Changing a nanobody against nitrogen regulatory protein P-II

The target is nitrogen regulatory protein P-II from Novosphingobium: MGEGMTTTDAMIEIRAVIRPARLDPLRAALRQIPEFPGMSVIKIDGCSALWVEQSEPGGIKRDLLDYTPKAMVTIVAPESAVEVLIATIHRIAHTGRMGDGLIWTCRVENFIRITTPA

The starting nanobody, numbered sequentially like the target, is: EVQLVESGGGLVQPGGSLRLSCAASGYPISVLRSGWYRQAPGKGREFVAAITILGRTYYADSVKGRFTISRDNSKNTVYLQMNSLRAEDTAVYYCAAKFLGYPNSEYWGQGTQVTVSS

Structure prediction before any mutation:
């Protein structure tokens, strides 16, 4: 069995692409979670692959510039906090309509805080 | 509204196998912590297995090595593969799903009977 598999301090990067209008409700909900370590937001333009035909004529009649503004949220948190954070992001971002977004995680190999506690 | 429907229970001889299914509707199980619990006659409900949003699995000591929990997000279904069944595995098996965000929620199926008998 792996030698480091018992650590509880593994850090996970959570990324979510959501509608910009959901940012304020998300921030409010996340601030109620004690394990929430803060988040970063980047404005992006998104284009869904499900609605992008292979540019073939006669397919879905869509504008070729079918980009919409989205927000990318990034949270780096201990693995123990990831489930509550992901569940909260999903609840707040979910409308049931196409374009609600997506969430993914990556394991953080190295994590360093720039300001060291005294 | 989340609904959970178990299936796959039945009568099996000692040493046999069964696969339980828990079909979820109303919410994606990909963002729920899911699991199985069981209750033998005259006993309290006990934990059997769980699968986290990230896919990490946990098992009660009494079933480790014999039972495997898994999830198919495309079918919105959680499974419990039960091998090397013993008489003491006889119980009603309940699927459970938990939304761990804020506010949290807990959902339960109606249960499916598993009977291990000669």
């Amino acid at each position: 069995m792996g030698e480091g598999m018992t650590t509880t301090d593994a850090m996970i990067e959570i990324r979510a692409v959501i509608r910009p209008a959901r940012l304020d409700p998300l921030r409010a909900a996340l601030r109620q979670i004690p394990e929430f370590p803060g988040m970063s937001v980047i404005k992006i333009d998104g284009c869904s692959a499900l609605w992008v035909e292979q540019s073939e004529p006669g397919g879905i009649k869509r504008d070729l510039l079918d980009y919409t503004p989205k927000a990318m949220v990034t949270i780096v948190a201990p693995e123990s906090a990831v489930e509550v954070l992901i569940a909260t992001i999903h609840r707040i971002a979910h409308t049931g309509r196409m374009g609600d977004g997506l969430i993914w995680t990556c394991r953080v190999e190295n994590f360093i805080r720039i300001t060291t506690p005294a | 509204e989340v609904q959970l429907v178990e299936s796959g229970g039945g009568l099996v001889q000692p040493g046999g196998s069964l696969r339980l299914s828990c079909a979820a509707s109303g919410y994606p199980i990909s963002v729920l912590r899911s699991g199985w619990y069981r209750q033998a006659p005259g006993k309290g409900r006990e934990f059997v297995a769980a699968i986290t949003i990230l896919g990490r699995t946990y098992y009660a000591d009494s079933v480790k090595g014999r039972f495997t929990i898994s999830r198919d997000n495309s079918k919105n279904t959680v499974y419990l593969q039960m091998n090397s069944l013993r008489a003491e595995d006889t119980a009603v098996y309940y699927c459970a799903a938990k939304f761990l965000g804020y506010p949290n929620s807990e959902y339960w199926g109606q249960g499916t009977q598993v009977t291990v008998s000669s």

All the structures and binding outcomes here come from computation rather than measurement.

The first step is R33S+G101F, which, per the model, probably lowers affinity for the target. At the start, the binder's Arg33 grazes the target's Glu83, and Gly101 in CDR3 lies lightly against the target's Val84, Ala87 and Thr88. The variant cannot be placed reliably. A phenyl ring may be too much for the glycine's space, though losing the arginine could also matter. The starting design remains the baseline.

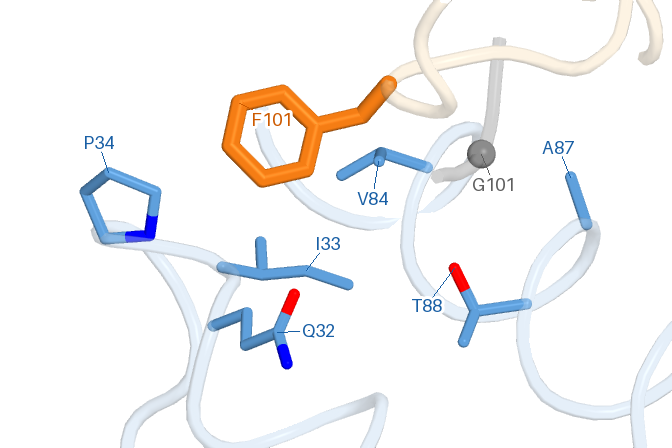
G101F near the target's Val84, Ala87 and Thr88, with the old side chain in gray, the new one in orange and target residues in blue. Throughout, dashed lines are the polar contacts of just the one model drawn; a bond that most other predictions lack is treated as absent in the text.

With F99N, predicted binding improves over the baseline. Phe99 in CDR3 rests on the target's Ala87 and Arg91, whereas asparagine only brushes Ala87. The nanobody shifts, so that its Gly101 backbone hydrogen-bonds to Arg91 and its Tyr102 moves from the target's Gln32 to Arg91. Removing the ring probably lets the loop settle more favorably. F99N is carried forward.

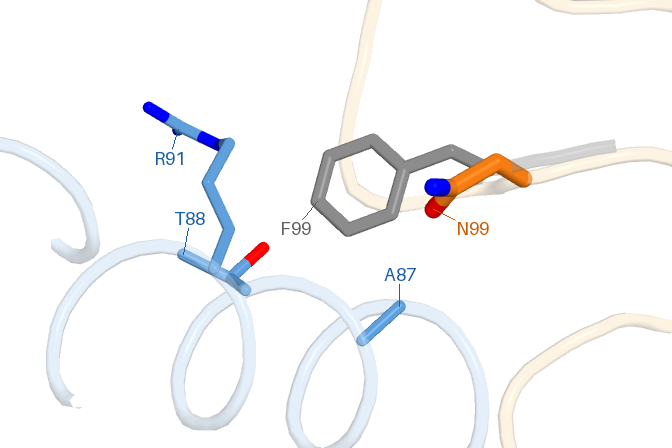
F99N beside the target's Ala87, Thr88 and Arg91.

If Y27R+A50T+Y58L goes ahead, the baseline is predicted to be the better binder by far. Tyr27 in CDR1 lies against the target's His90, while Ala50 and Tyr58 in CDR2 make no consistent contact. No dependable pose emerges for the variant. Trading an aromatic ring for a positive charge near the target's Arg91 is a plausible cause, but the other two changes could disturb the nanobody itself. All three are dropped.

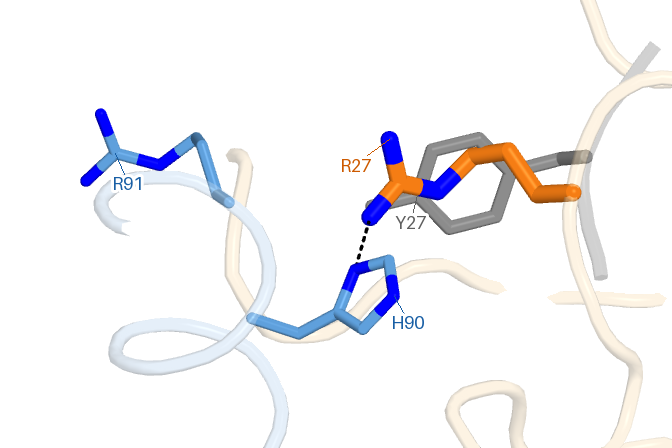
Y27R by the target's His90 and Arg91.

I53V+E106R is expected to weaken binding greatly. Ile53 in CDR2 hydrogen-bonds through its backbone to the target's Glu83 and packs against Glu83 and Ile86; Glu106 in CDR3 has no regular partner on the target. Again the model finds no convincing arrangement. The shorter side chain and the charge reversal cannot be separated here, and the baseline stands.

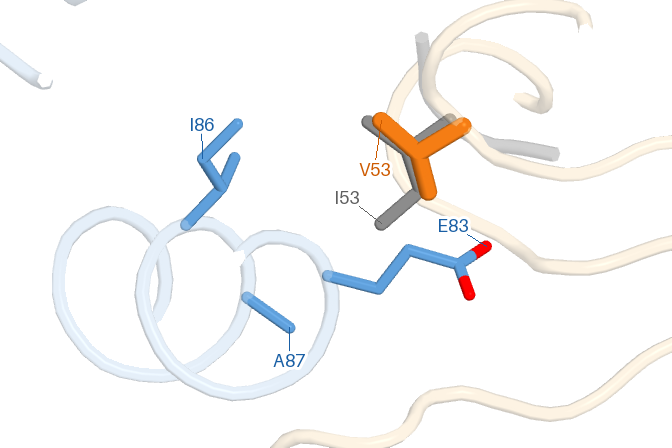
I53V with the target's Glu83, Ile86 and Ala87.

According to the model, L100I+N104P probably boosts affinity. In CDR3, Ile100 covers the target's Glu83 and Val84 just as leucine does, and Pro104 comes just within reach of Arg91. The pose shifts. The binder's Tyr27 gains a hydrogen bond to the Arg91 backbone and contact with His94, and Tyr102 leaves Arg91 and reaches the target's Ala29. The Gly101 hydrogen bond and the Ile53 contact with Ile86 are lost. A branched residue and a proline may stiffen the loop usefully, though neither can be credited alone. Both join the baseline.

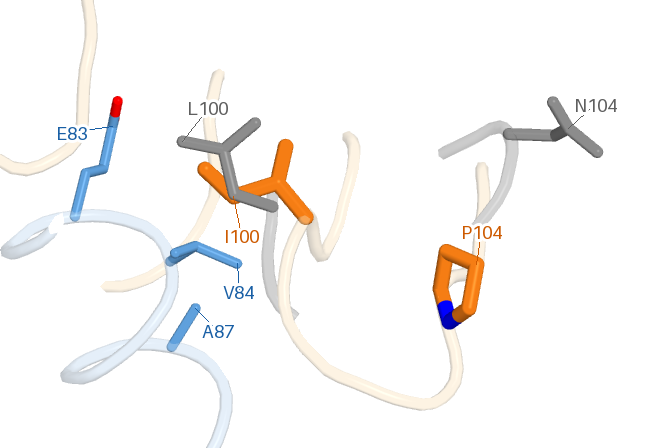
L100I+N104P with the target's Glu83, Val84 and Ala87.

With S105R, computed binding deteriorates versus the baseline. Ser105 in CDR3 hydrogen-bonds to the target's Arg91, and arginine replaces that bond with two positive charges close together. Repulsion is the likely explanation, and the serine stays.

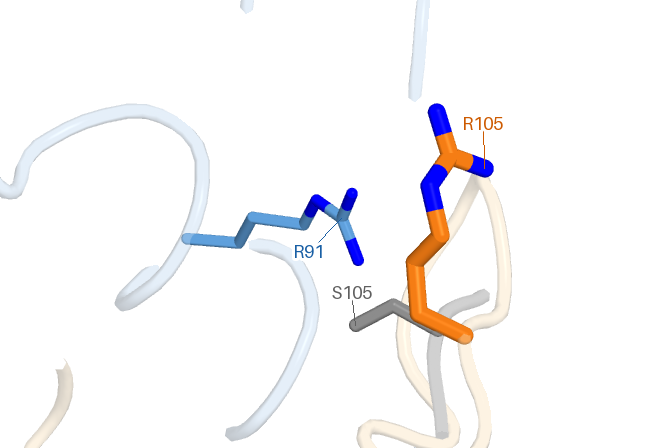
S105R next to the target's Arg91.

If T52Y goes ahead, the baseline is predicted to be outperformed. Threonine and tyrosine at this CDR2 position both sit against the target's Glu83, so the contacts alone do not explain the gain. The broad ring may simply cover more of the glutamate's side chain. Tyr52 is kept.

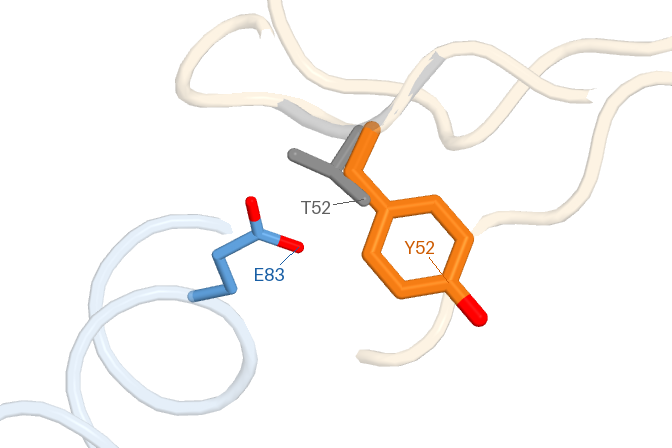
T52Y against the target's Glu83.

V31M+T57L+N99Q is expected to improve binding. Val31 in CDR1 touches only the target's His90, while the longer, flexible methionine also reaches Ile86. Gln99 lies against Arg91, as Asn99 does by this stage, and position 57 in CDR2 stays clear of the target. Elsewhere, the binder's Pro28 picks up His94, Arg33 picks up Glu83 and Leu54 picks up Ile86, while the hydrogen bonds from the Leu54 backbone to Glu83 and from Ser105 to Arg91 disappear. Better nonpolar coverage of Ile86 may outweigh those losses. All three changes enter the baseline.

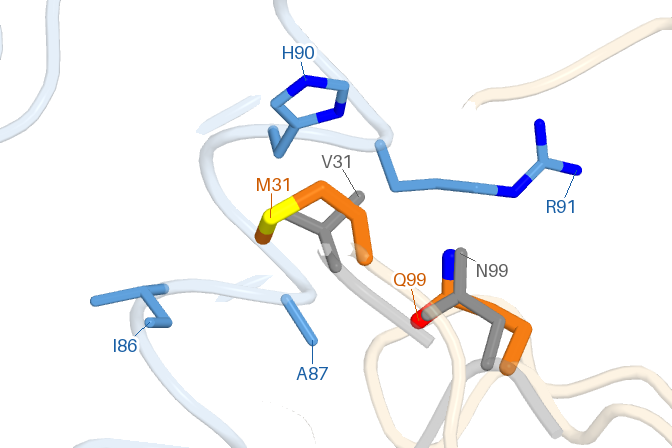
V31M+N99Q with the target's Ile86, Ala87, His90 and Arg91.

Per the model, I53V+L54F probably lowers affinity. Val53 keeps the backbone hydrogen bond and packing with the target's Glu83, but gives up the contact that isoleucine now makes with Ala87. Phe54 spreads over Val82 and Glu83 as well as Ile86, the partner of Leu54. That wider footprint may not make up for the shorter neighbor, or the ring may itself fit poorly. Neither change is retained.

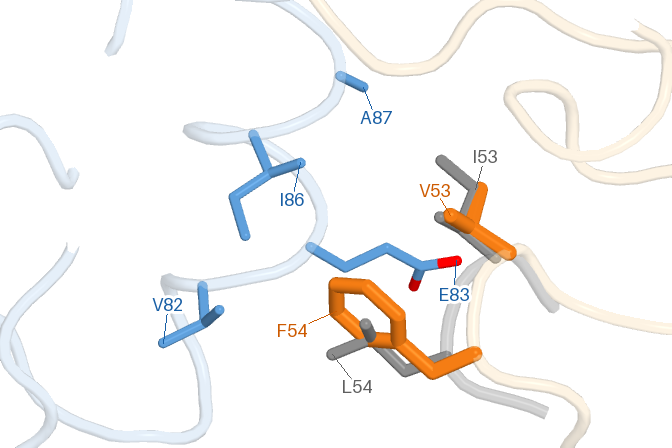
I53V+L54F over the target's Val82, Glu83, Ile86 and Ala87.

With Y52P+Y102F+P103L, modelled binding falls below the baseline. Pro52 loses most of the tyrosine's contact with the target's Glu83. In CDR3, Phe102 keeps the target's Ala29 and Gln32, swaps Ile33 for Ile92, and moves its backbone hydrogen bond from Thr88 to Arg91. Leu103 bonds to Arg91 through its backbone instead of packing there like proline. The binder's Ile53 and Ile100 gain contacts with Ile86 and Ala87 respectively, but these seem not to repay the uncovering of Glu83 or the rearranged loop. The baseline is unchanged.

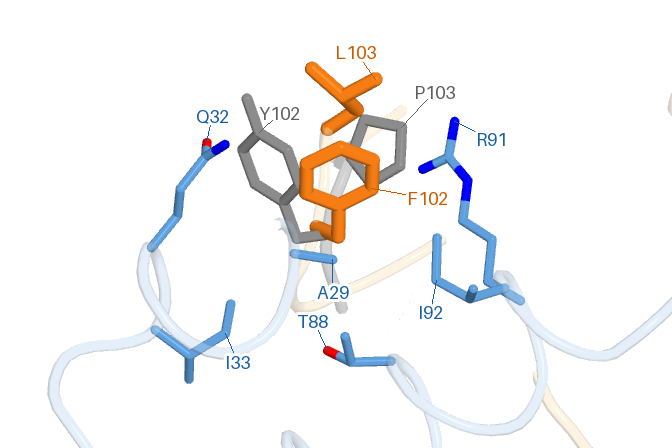
Y102F+P103L among the target's Ala29, Gln32, Ile33, Thr88, Arg91 and Ile92.

If Y27S+L54D goes ahead, the baseline is expected to remain much the stronger binder. The binder's Tyr27 now lies across the target's His90, Arg91 and His94, with hydrogen bonds to His90 and the Arg91 backbone, and serine is too small to span that surface. Asp54 puts a negative charge where leucine meets the hydrophobic Ile86, close to the acidic Glu83. Either could explain why the variant has no trustworthy pose, and both are discarded.

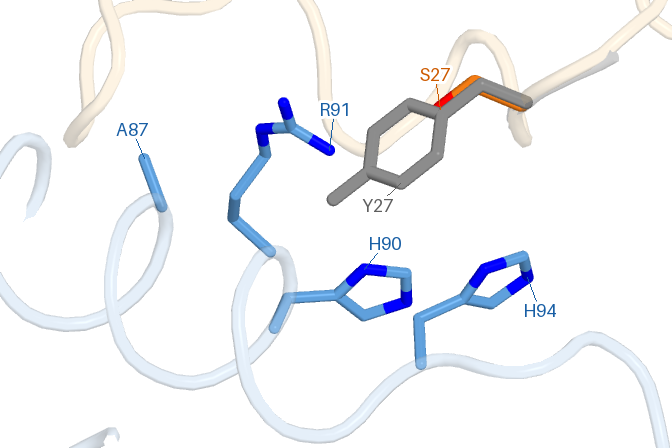
Y27S laid onto the earlier design's pose, by the target's Ala87, His90, Arg91 and His94.

Y102F alone is expected to leave binding about as it is. The binder's ring still meets the target's Ala29 and Gln32, and the backbone still bonds to Thr88; only the Ile33 contact goes. The hydroxyl therefore seems dispensable, which points to Y52P or P103L in the earlier triple change. The baseline keeps Tyr102.

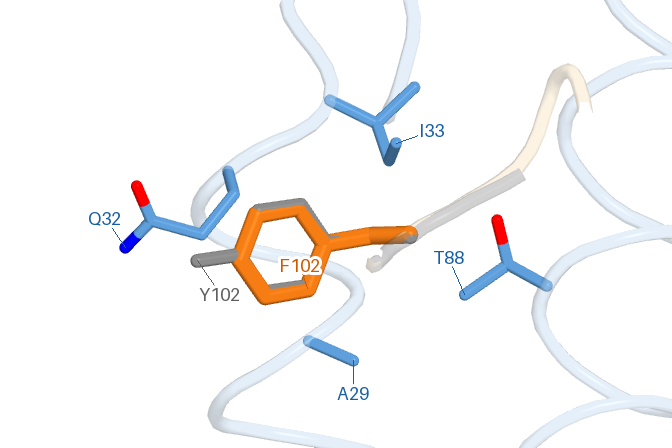
Y102F with the target's Ala29, Gln32, Ile33 and Thr88.

The model suggests that M31V+I100L, a return to two starting residues, probably lowers affinity. Val31 holds the target's His90 but cannot reach Ile86. Leu100 adds contact with Ala87 and a backbone hydrogen bond to Arg91, and the binder's Leu54 regains its backbone bond to Glu83. However, Leu54 comes off Ile86, Arg33 off Glu83 and Tyr102 off Ala29. Once more, packing appears to count for more than extra hydrogen bonds. Met31 and Ile100 stay.

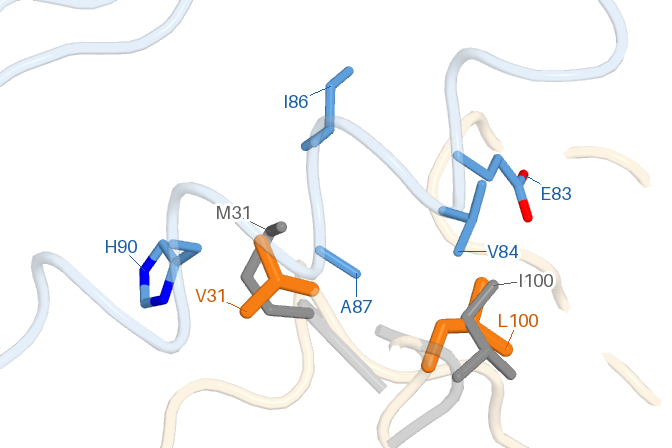
M31V+I100L with the target's Glu83, Val84, Ile86, Ala87 and His90.

With M31I+I53L+I100P, predicted binding deteriorates sharply. Ile31 misses the target's Ile86, Leu53 loses both Ala87 and the backbone bond to Glu83, and Pro100 trades Glu83 for Ala87. The binder's Leu54 also leaves Ile86, while Tyr102 gains the target's Pro34 but loses Ala29 and its bond to Thr88. All three replacements are nonpolar, so shape and backbone geometry are the likelier problems. The baseline holds.

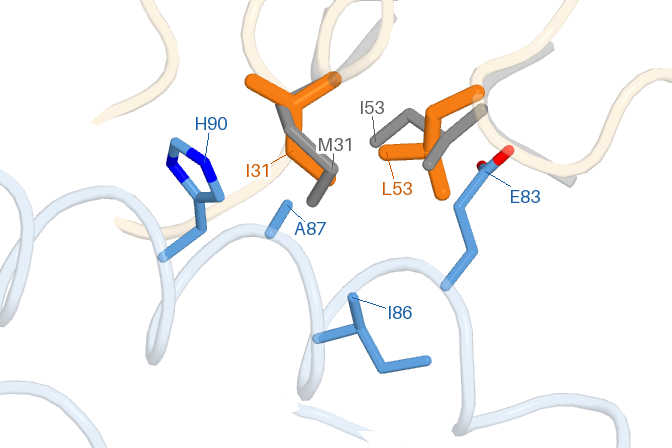
M31I+I53L by the target's Glu83, Ile86, Ala87 and His90.

If G101N goes ahead, the baseline is predicted to win by a wide margin. Where the binder's glycine merely skims the helix, asparagine presses on the target's Ala87, Thr88 and Arg91. Ile100 also gains Ala87, but Tyr102 loses the target's Ala29 and Ile33, and Leu54 loses Ile86. A side chain here probably wedges the loop out of place or restricts its backbone, which would also fit the first step's result with phenylalanine. Gly101 is retained.

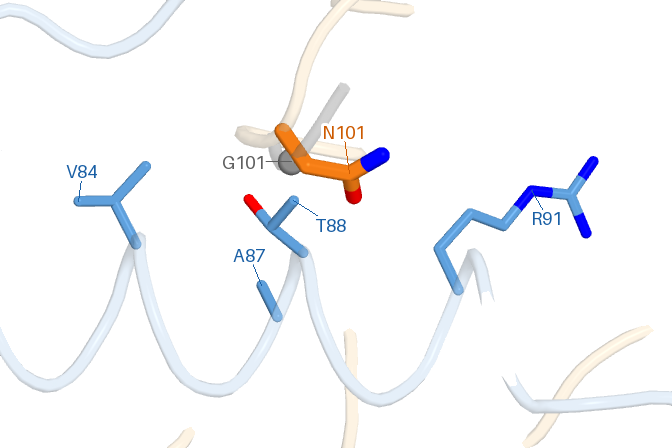
G101N against the target's Val84, Ala87, Thr88 and Arg91.

I53Y is expected to weaken binding severely. The binder's Ile53 fits against the target's Glu83 and Ala87 and bonds to Glu83 through its backbone, whereas the tyrosine variant cannot be docked with confidence. The ring is probably too large for a site that seems particular about shape, since the variants carrying valine or leucine also fare worse, albeit alongside other changes. Ile53 stays.

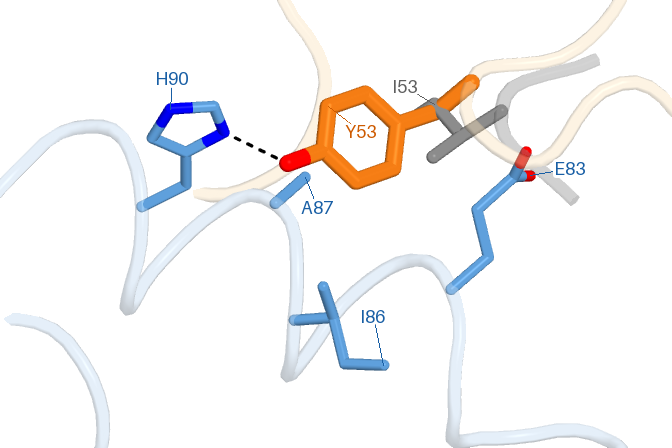
I53Y near the target's Glu83, Ile86, Ala87 and His90.

The best design overall carries V31M+T52Y+T57L+F99Q+L100I+N104P. It is predicted to bind far better than the start, with a confidently modelled interface. Its sequence is: EVQLVESGGGLVQPGGSLRLSCAASGYPISMLRSGWYRQAPGKGREFVAAIYILGRLYYADSVKGRFTISRDNSKNTVYLQMNSLRAEDTAVYYCAAKQIGYPPSEYWGQGTQVTVSS

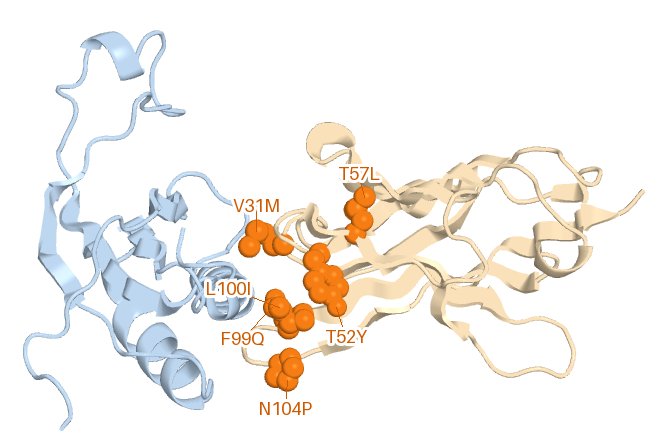
The whole final complex, with the target in pale blue, the binder in pale orange and side chains that differ from the start as orange spheres.

The predictions favor a binder that fits closely along the target's helix from Glu83 to Arg91. Glu83 is surrounded by the binder's Tyr52, Ile53 and Ile100, with a backbone hydrogen bond from Ile53 and a salt bridge from Arg33. The target's Ile86 appears to want nonpolar side chains long enough to reach it, here Met31 and Leu54. Farther along, the binder's Tyr27 and Pro28 cover His90 and His94, while Tyr27 and the uncharged Gln99 and Pro103 lie against Arg91. An aromatic ring at binder position 102, either tyrosine or phenylalanine, suits the target's Ala29 and Gln32.

On the binder, the predictions argue against a side chain at 101, a bulky ring at 53 or 99, and a positive charge at 105 facing the target's Arg91. Replacing Tyr27, shortening Met31 and placing an acid at 54 also look unfavorable, though each is tried only alongside other changes. Extra contacts seem to help little when they cost the packing on the target's Ile86 and Ala29.